# Fitting a minibinder to a DUF2299 protein

How does a small protein grip a patch of hydrophobic side chains when that patch is ringed with charge? Our target, a DUF2299 domain-containing protein from Nitrososphaerota, poses this problem. Its strands display isoleucine, valine and tyrosine, while acids and lysines lie all around them. Covering nonpolar surface is generally favorable, but any polar group that loses its water in the process needs a new partner.

Here is the target: MSRLRDNVERWLIHENYDFKQGKSEDATFKIIISNSDGLGNDTEVFEPKDQENILVVGIKIDMKTKQLIRFRELNETEQENFKKKVDDFCYSVKAIGKFLDEDGKKKVGVYIVLDKPEQLNQPSFFKALEEIIEMSEKTNRFLIKTF

And here is our starting minibinder, 72 residues long: EIRVPLYSSSRGPPEPVAIVRVPEDADPEDVRARLRRIGRERLSEEDLRYALLNFLFEAPFFNRSLSSFLSR

Predicted complex (target, then binder):
Amino acid sequence: MSRLRDNVERWLIHENYDFKQGKSEDATFKIIISNSDGLGNDTEVFEPKDQENILVVGIKIDMKTKQLIRFRELNETEQENFKKKVDDFCYSVKAIGKFLDEDGKKKVGVYIVLDKPEQLNQPSFFKALEEIIEMSEKTNRFLIKTF
Amino acid sequence: EIRVPLYSSSRGPPEPVAIVRVPEDADPEDVRARLRRIGRERLSEEDLRYALLNFLFEAPFFNRSLSSFLSR
Repeated sequence: MSRLRDNVERWLIHENYDFKQGKSEDATFKIIISNSDGLGNDTEVFEPKDQENILVVGIKIDMKTKQLIRFRELNETEQENFKKKVDDFCYSVKAIGKFLDEDGKKKVGVYIVLDKPEQLNQPSFFKALEEIIEMSEKTNRFLIKTF
Repeated sequence: EIRVPLYSSSRGPPEPVAIVRVPEDADPEDVRARLRRIGRERLSEEDLRYALLNFLFEAPFFNRSLSSFLSR
């Protein structure tokens, strides 16, 4: 049982968050905070397998069906330019942007890694959570504006 | 191929100074060395760490690769 898992759960309970356990094939634990951005997107909080005291905080932003149709009609250069813009967004907070294809839906994943001892605490965790939610809002506005 | 954008922490437009393409199955140590060579003196250690994290977050290496590089 991970000390980091216990700490994260305690921090979430202290701040009255609703959360649940997620699938953990490649993680020691995964916690899911539902609808964390108020837009229906879930936040994932996990510790990578075989690497204690590394915490990853991320959110997956769904592309809507209408947006997916428009994206598929872009040529390769235009799709690459869209990906570059997402990468540039994420860089401002040192987050990692990732394009995902899950169940036929494309998503934009945004992740922040907390891997230094001075980051594995309640203030730093909620700062990362706030930054992820802000990035979700910015990315969603960008998707609406672009498509 | 895995696309790895290299960003400098210098002030300026939020554009990468280079985009490096590496095989999905590349050894992370070889990737780190290649990113350092391409970045030259323009990237700090934190810039290189950020670039390496972008490589490690691709699906084939997501959780396995993190342990070998983030542990230090």

Every structure and binding outcome we discuss is a computer prediction, with nothing measured.

At the start, the binder's second helix lays Tyr50, Leu53, Asn54 and Phe57 around target Ile96. Binder Arg3, Pro5 and Tyr7 meet the target helix that carries Glu80 through Tyr91, and the binder's third helix reaches target Pro48, Gln51 and Ile54. All mutations are in the binder, and each mutant is built on and compared with the best design so far, which we call the baseline.

## 1. Arg3Tyr/Asp47Met

For the Arg3Tyr/Asp47Met mutant, predicted binding deteriorates sharply. Arg3, on the binder's first strand, forms salt bridges with target Glu80 and Asp87, while Asp47, on its second helix, grazes target Tyr91 and Lys94. The mutant cannot be placed reliably. Losing those salt bridges is a plausible cost, but we cannot separate the two mutations.

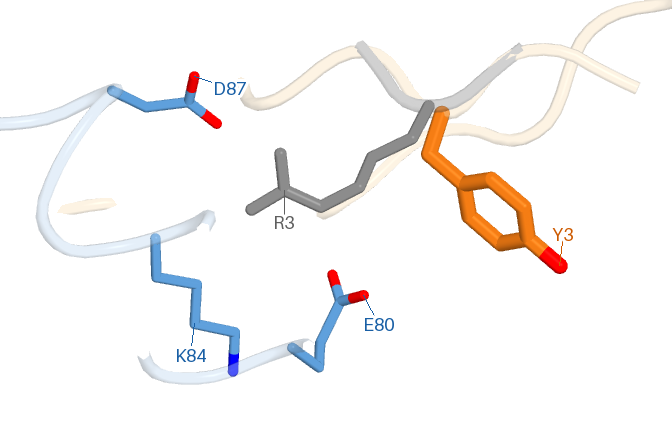
Arg3Tyr overlaid on the baseline pose, with the old side chain gray, the new one orange, and target Glu80, Lys84 and Asp87 blue. Throughout, dashed lines are the polar contacts of just the one model drawn; the discussion ignores those that don't recur across predictions.

## 2. Tyr7Phe/Leu66Phe

The computed outcome of Tyr7Phe/Leu66Phe is a loss of binding. The binder's loop residue Tyr7 hydrogen-bonds to target Asp88 and rests against Tyr91, and its third-helix Leu66 touches target Pro48. Phenylalanine lacks tyrosine's hydroxyl and is bulkier than leucine. Either difference could matter, and the new pose is too uncertain to tell us.

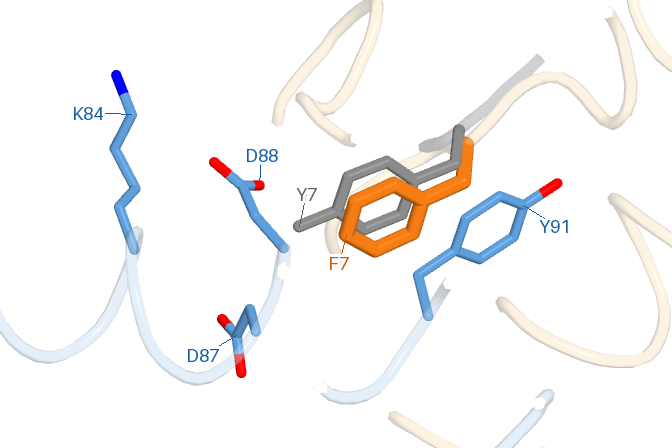
Tyr7Phe beside target Lys84, Asp87, Asp88 and Tyr91.

## 3. Asn54Asp

In the Asn54Asp mutant, the binder's modelled hold on the target is far weaker. Asn54 lies against target Ile96, and with aspartate there no trustworthy pose emerges. The two side chains have nearly the same shape, so the likely problem is charge: a carboxylate is expensive to strip of water beside a hydrocarbon.

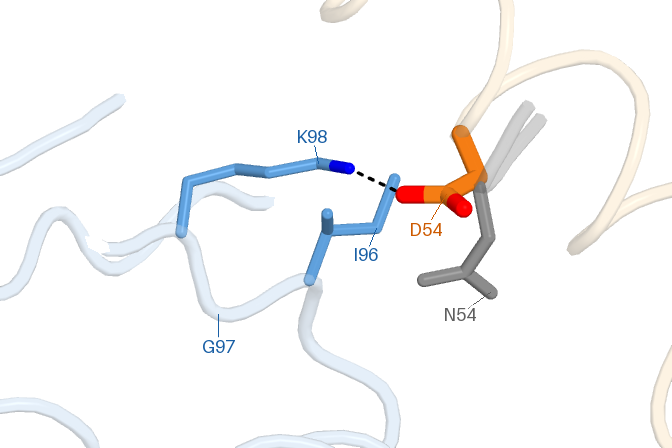
Asn54Asp near target Ile96, Gly97 and Lys98.

## 4. Asp47Lys

Next comes Asp47Lys, and predicted affinity is much worse. Binder Asp47 only brushes target Tyr91 and Lys94, yet reversing its charge leaves the complex poorly defined. Repulsion from Lys94 is one possibility, since charges can interact without close packing. Our baseline is still the starting design.

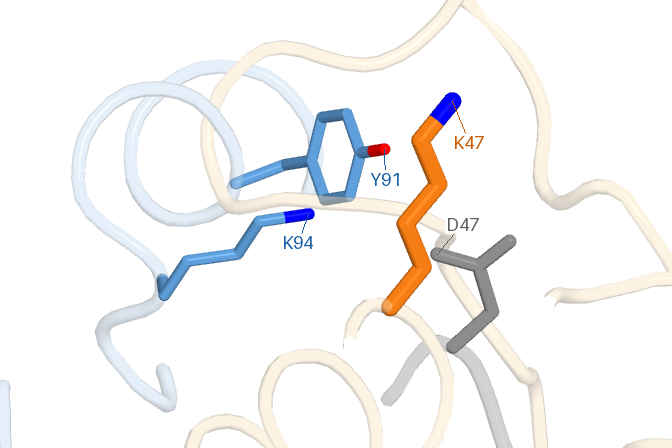
Asp47Lys superimposed on the baseline pose, with target Tyr91 and Lys94.

## 5. Glu58His

Under Glu58His, binding is predicted to be far better. Glu58, on the binder's second helix, hardly reaches target Lys98. Histidine settles against that lysine and hydrogen-bonds to the backbone of target Gly97, although binder Phe62 loses contact with target Phe46. Glutamate near lysine looks attractive on paper, but a ring that both packs and satisfies a strand's backbone apparently offers more. This becomes our baseline.

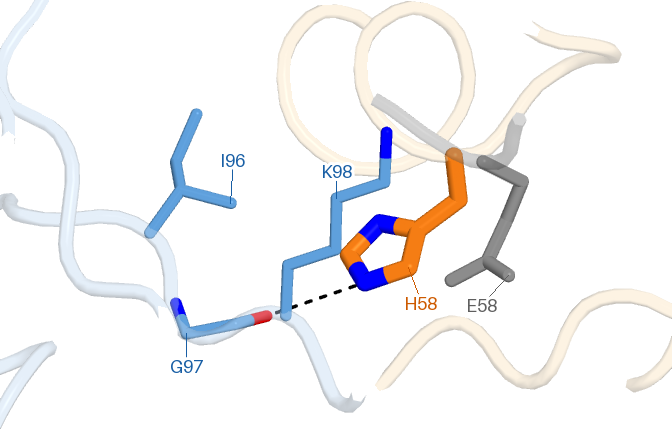
Glu58His with target Ile96, Gly97 and Lys98.

## 6. Pro5Glu/Glu15Asp

Looking at Pro5Glu/Glu15Asp, the computed verdict is strongly unfavorable. In this baseline, binder Pro5 skims target Asp87, and binder Glu15, in a loop, skims target Lys84. We have no dependable pose for the mutant. A new acid near Asp87 could be repelled, though removing proline or shortening residue 15 may also contribute.

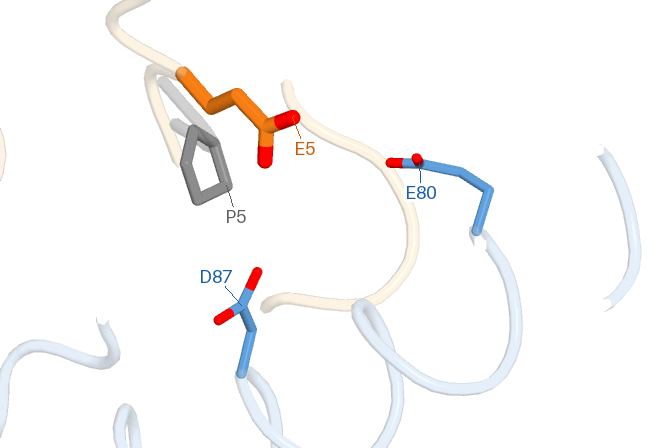
Pro5Glu near target Glu80 and Asp87.

## 7. Arg64Phe

For Arg64Phe, predicted binding persists essentially unchanged. Arg64, in the loop before the binder's third helix, has no lasting partner on the target. Phe64 hydrogen-bonds to target Gln51, but through its backbone, so the ring itself seems to add little. We leave this mutation behind.

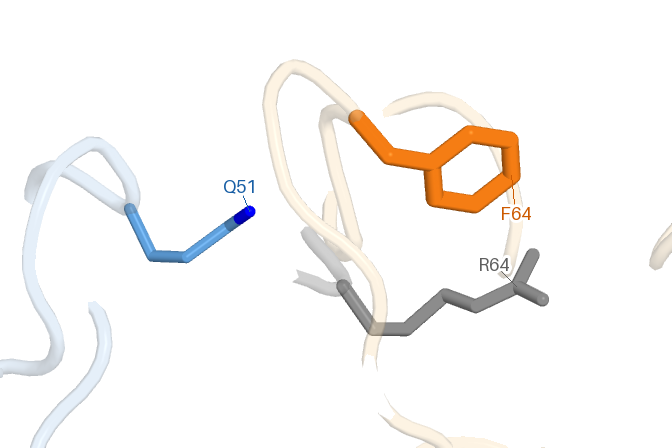
Arg64Phe beside target Gln51, with the old binder overlaid on the new pose.

## 8. Pro60Gly/Arg64Glu

The predicted outcome of Pro60Gly/Arg64Glu is a gain in binding. Neither original loop residue holds the target steadily, nor does Gly60. But the backbones of binder Glu64 and Phe62 now hydrogen-bond to target Gln51. Trading rigid proline for flexible glycine may let the loop settle, although the charge reversal could matter too. Both mutations are carried forward.

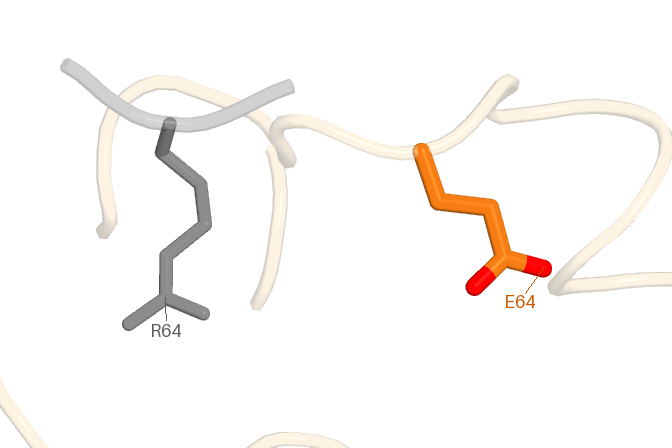
Arg64Glu, with the old binder overlaid on the new pose and no target residue near enough to draw.

## 9. Asn63Val

In the Asn63Val mutant, the binder's hold is expected to be much weaker. Asn63 belongs to the same binder loop and makes no persistent target contact, yet the mutant finds no convincing placement. The contacts do not explain this result.

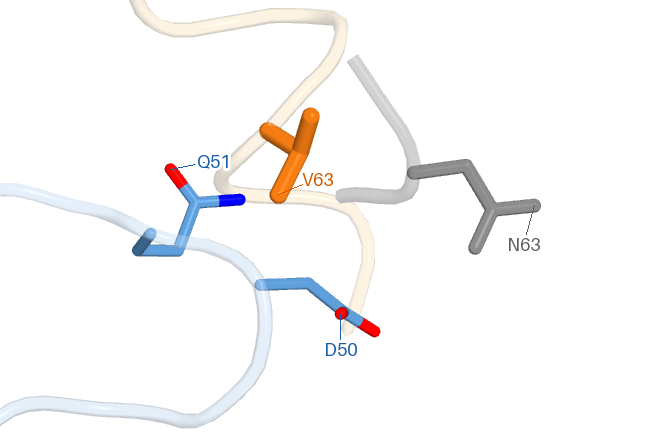
Asn63Val superimposed on the baseline pose, near target Asp50 and Gln51.

## 10. Phe61Ile

We turn to Phe61Ile, where computed affinity worsens. Phe61 extends from the binder loop to lie against target Pro48 and Gln51, whereas isoleucine keeps no stable contact. Aromatic rings often stack well on proline, and the shorter, branched side chain probably cannot cover the same surface.

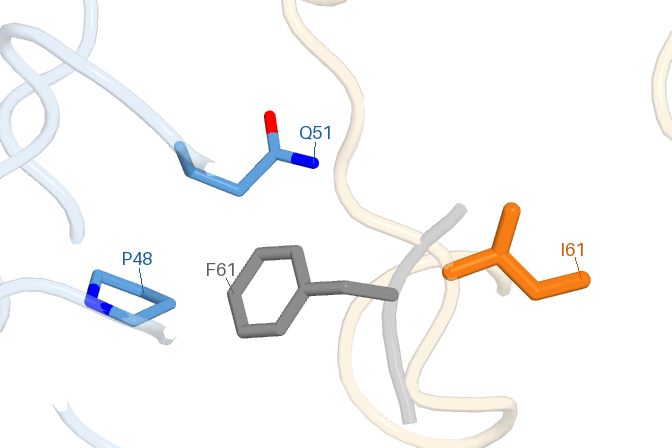
Phe61Ile with target Pro48 and Gln51.

## 11. His58Glu/Leu66Asn/Ser67Asn

Under His58Glu/Leu66Asn/Ser67Asn, modelled binding is far worse. Binder His58 engages target Gly97 and Lys98. In the binder's third helix, Leu66 touches target Ile54 and bonds through its backbone to Gln51, while Ser67 just reaches target Asp115. The mutant's pose is unresolved. Undoing the histidine is a likely cost, perhaps compounded by making position 66 polar.

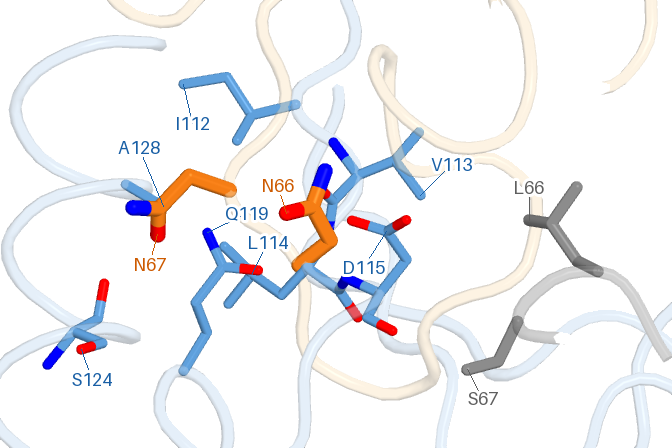
Leu66Asn/Ser67Asn overlaid on the baseline pose, with target residues including Val113, Leu114 and Asp115.

## 12. Arg21Ala

For Arg21Ala, the predicted verdict is neutral. Alanine removes a salt bridge between the binder's second strand and target Glu80. Other contacts shift: binder Ile19 replaces Pro16 against target Lys84, for example, and binder Asp47 gains a hydrogen bond to target Tyr91. This salt bridge appears dispensable, and the baseline keeps its arginine.

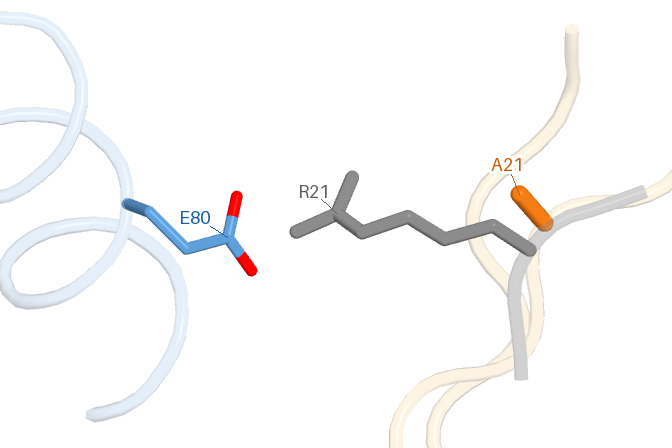
Arg21Ala beside target Glu80.

## 13. Pro5His

For the Pro5His mutant, binding is expected to deteriorate. Binder Pro5 rests on target Asp87. Histidine keeps that contact, adds a hydrogen bond to it and reaches target Lys84. Meanwhile, binder Arg3 loses its salt bridge to Asp87, and binder Tyr7 and Pro16 lose some packing. The newcomer seems to gain contacts at its neighbors' expense.

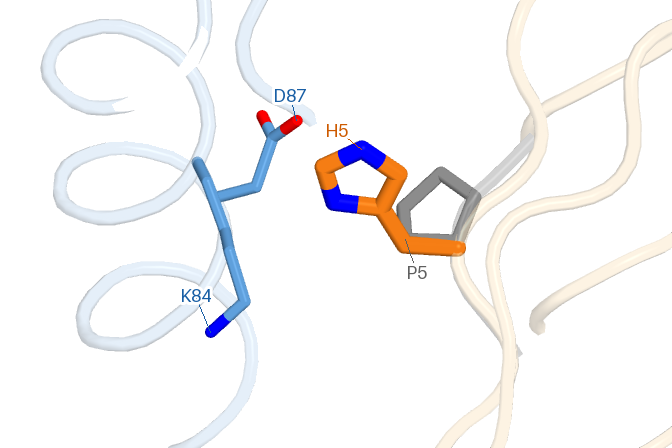
Pro5His with target Lys84 and Asp87.

## 14. Glu46Asp/Asn54Trp/Asn63Val

The outcome of Glu46Asp/Asn54Trp/Asn63Val is a gain in predicted binding. On the binder's second helix, the shorter Asp46 gives up a salt bridge to target Lys116, while Trp54 takes over asparagine's contact with target Ile96, joined by binder Tyr50. The backbones of binder Val63 and Phe61 gain hydrogen bonds to target Gln51, though some contacts with target Asp87 disappear.

A broad indole against isoleucine is an appealing explanation, but no mutant isolates it. Notice also that Asn63Val, so damaging alone, is accommodated in this company. All three mutations enter the baseline.

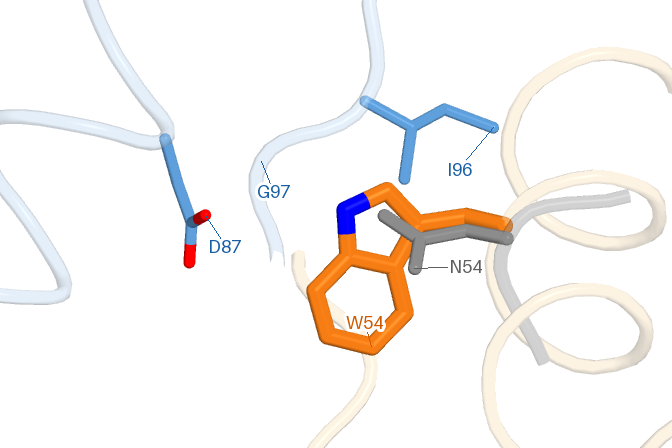
Asn54Trp near target Asp87, Ile96 and Gly97.

## 15. Glu15Asn/Tyr50Val/Glu64Ser

In the Glu15Asn/Tyr50Val/Glu64Ser mutant, the computed hold is far weaker. The two binder glutamates make only glancing contacts, but Tyr50 spans target Tyr91, Lys94 and Ile96 and hydrogen-bonds to the backbone of Ala95. Valine has neither that reach nor a hydroxyl, making it our leading suspect, though we lack a reliable pose and the mutations came together.

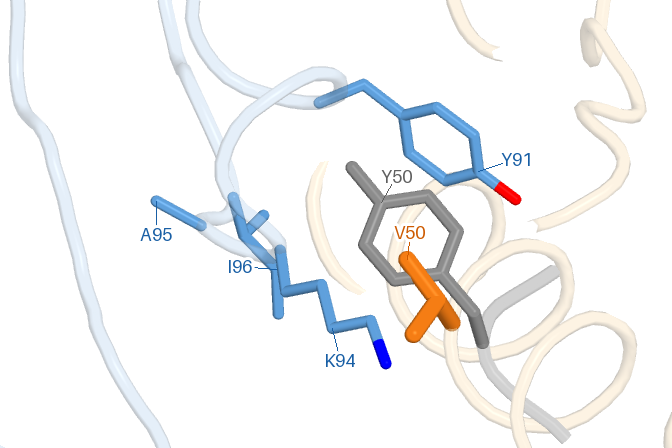
Tyr50Val among target Tyr91, Lys94, Ala95 and Ile96.

## 16. Asp47Arg/Leu66Gln

Now take Asp47Arg/Leu66Gln: predicted affinity falls steeply. Binder Asp47 lightly touches target Tyr91, and binder Leu66 covers target Ile54. The mutant's placement is uncertain. A positive charge at 47 echoes Asp47Lys, and glutamine is probably a poorer partner for isoleucine, so either mutation could be responsible.

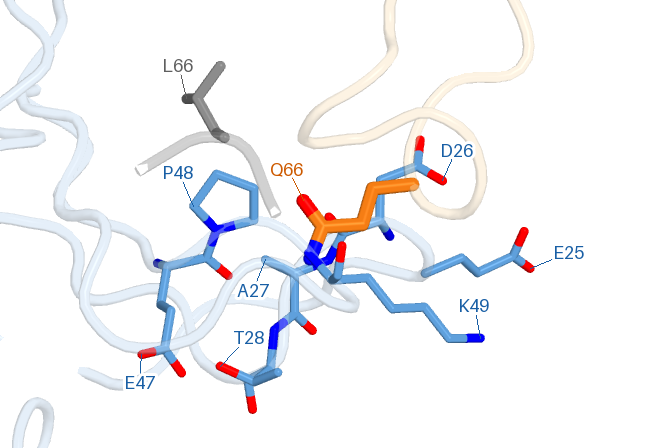
Leu66Gln superimposed on the baseline pose, with target residues including Asp26, Glu47 and Pro48.

## 17. Phe57Asp/His58Leu

Under Phe57Asp/His58Leu, modelled binding is much worse. Binder Phe57 nestles among target Ile96, Lys98, Tyr111 and Val113, and its neighbor His58 bonds to target Gly97. No credible pose survives. We can infer a double penalty, with a charge facing the hydrophobic patch and a leucine side chain unable to hydrogen-bond.

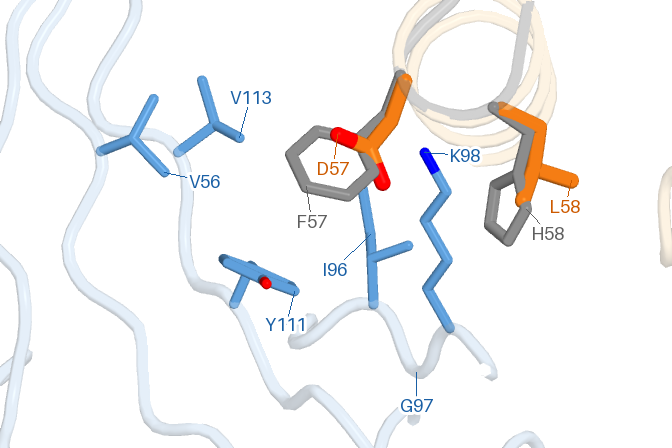
Phe57Asp/His58Leu overlaid on the baseline pose, with target Val56, Ile96, Gly97, Lys98, Tyr111 and Val113.

## 18. His58Leu/Val63Ser

Looking at His58Leu/Val63Ser, the predicted verdict is heavily unfavorable. The new contacts cannot be assigned with confidence. Binder Val63 bonds to target Gln51 through its backbone, which serine could in principle still do, whereas leucine cannot reproduce histidine's bond to target Gly97. That points toward position 58 without clearing the serine.

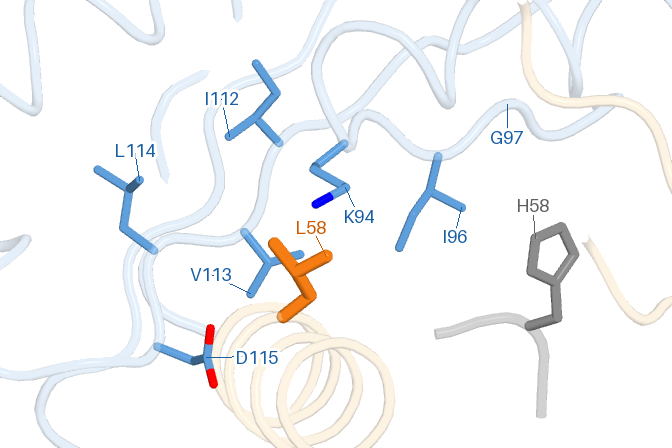
His58Leu superimposed on the baseline pose, with target residues including Ile96, Gly97 and Val113.

## 19. Arg11Ser/His58Glu/Glu64Phe

For Arg11Ser/His58Glu/Glu64Phe, computed binding deteriorates greatly. Binder loop position 11 has no regular target contact before or after, and position 64 loses a faint touch on target Asp50 and Gln51. Glu58 still lies against target Lys98, but the Gly97 hydrogen bond is gone. Binder Leu53 and Pro16 also leave target Ile96 and Lys84, respectively. This fits an important role for histidine, though the other mutations may contribute.

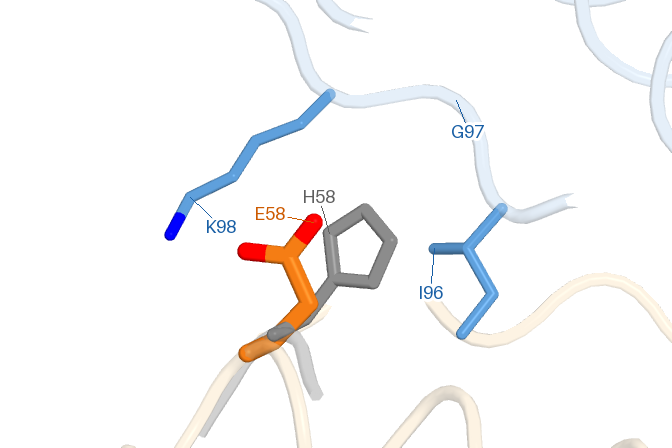
His58Glu beside target Ile96, Gly97 and Lys98.

## What this target wants

The best design is mutant 14, which carries Glu46Asp/Asn54Trp/Glu58His/Pro60Gly/Asn63Val/Arg64Glu. It is predicted to bind far better than the start, with a confidently modelled interface.

Its sequence is: EIRVPLYSSSRGPPEPVAIVRVPEDADPEDVRARLRRIGRERLSEDDLRYALLWFLFHAGFFVESLSSFLSR

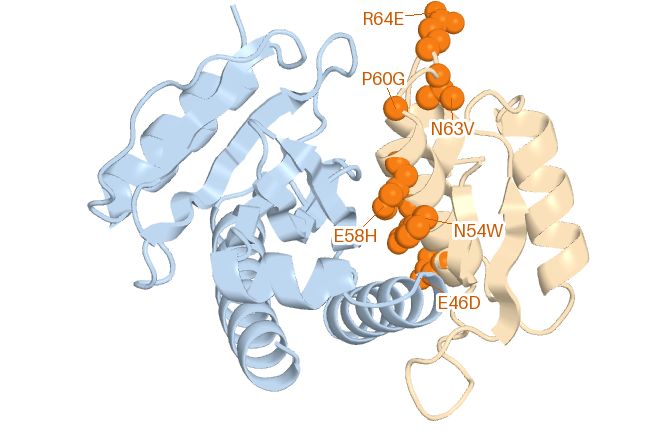
The final complex, with the target pale blue, the binder pale orange and side chains that differ from the start as orange spheres.

The predictions favor a binder helix that surrounds target Ile96 with aromatic and nonpolar side chains: Tyr50, Leu53, Trp54 and Phe57. They also favor hydrogen bonds to the adjoining target backbone, from Tyr50 to Ala95 and from His58 to Gly97. That histidine is the only gain traced to a single mutation.

On one flank, the favored binder offers aromatic Phe61 to target Pro48, nonpolar Leu66 to target Ile54, and backbone hydrogen bonds to target Gln51. On the other, it keeps positive Arg3 at target Glu80 and hydrogen-bonding Tyr7 at target Asp88. Much of this evidence comes from combined mutations, so individual contributions remain uncertain.

Single mutations argue against aspartate at binder position 54, lysine at 47, isoleucine at 61 and histidine at 5, while valine at 63 depends on context. Combined mutations also caution against shrinking Tyr50, charging position 57, replacing His58 or making position 66 polar. Overall, the predictions favor covering the hydrophobic patch and satisfying the backbone beside it over preserving every salt bridge at the rim.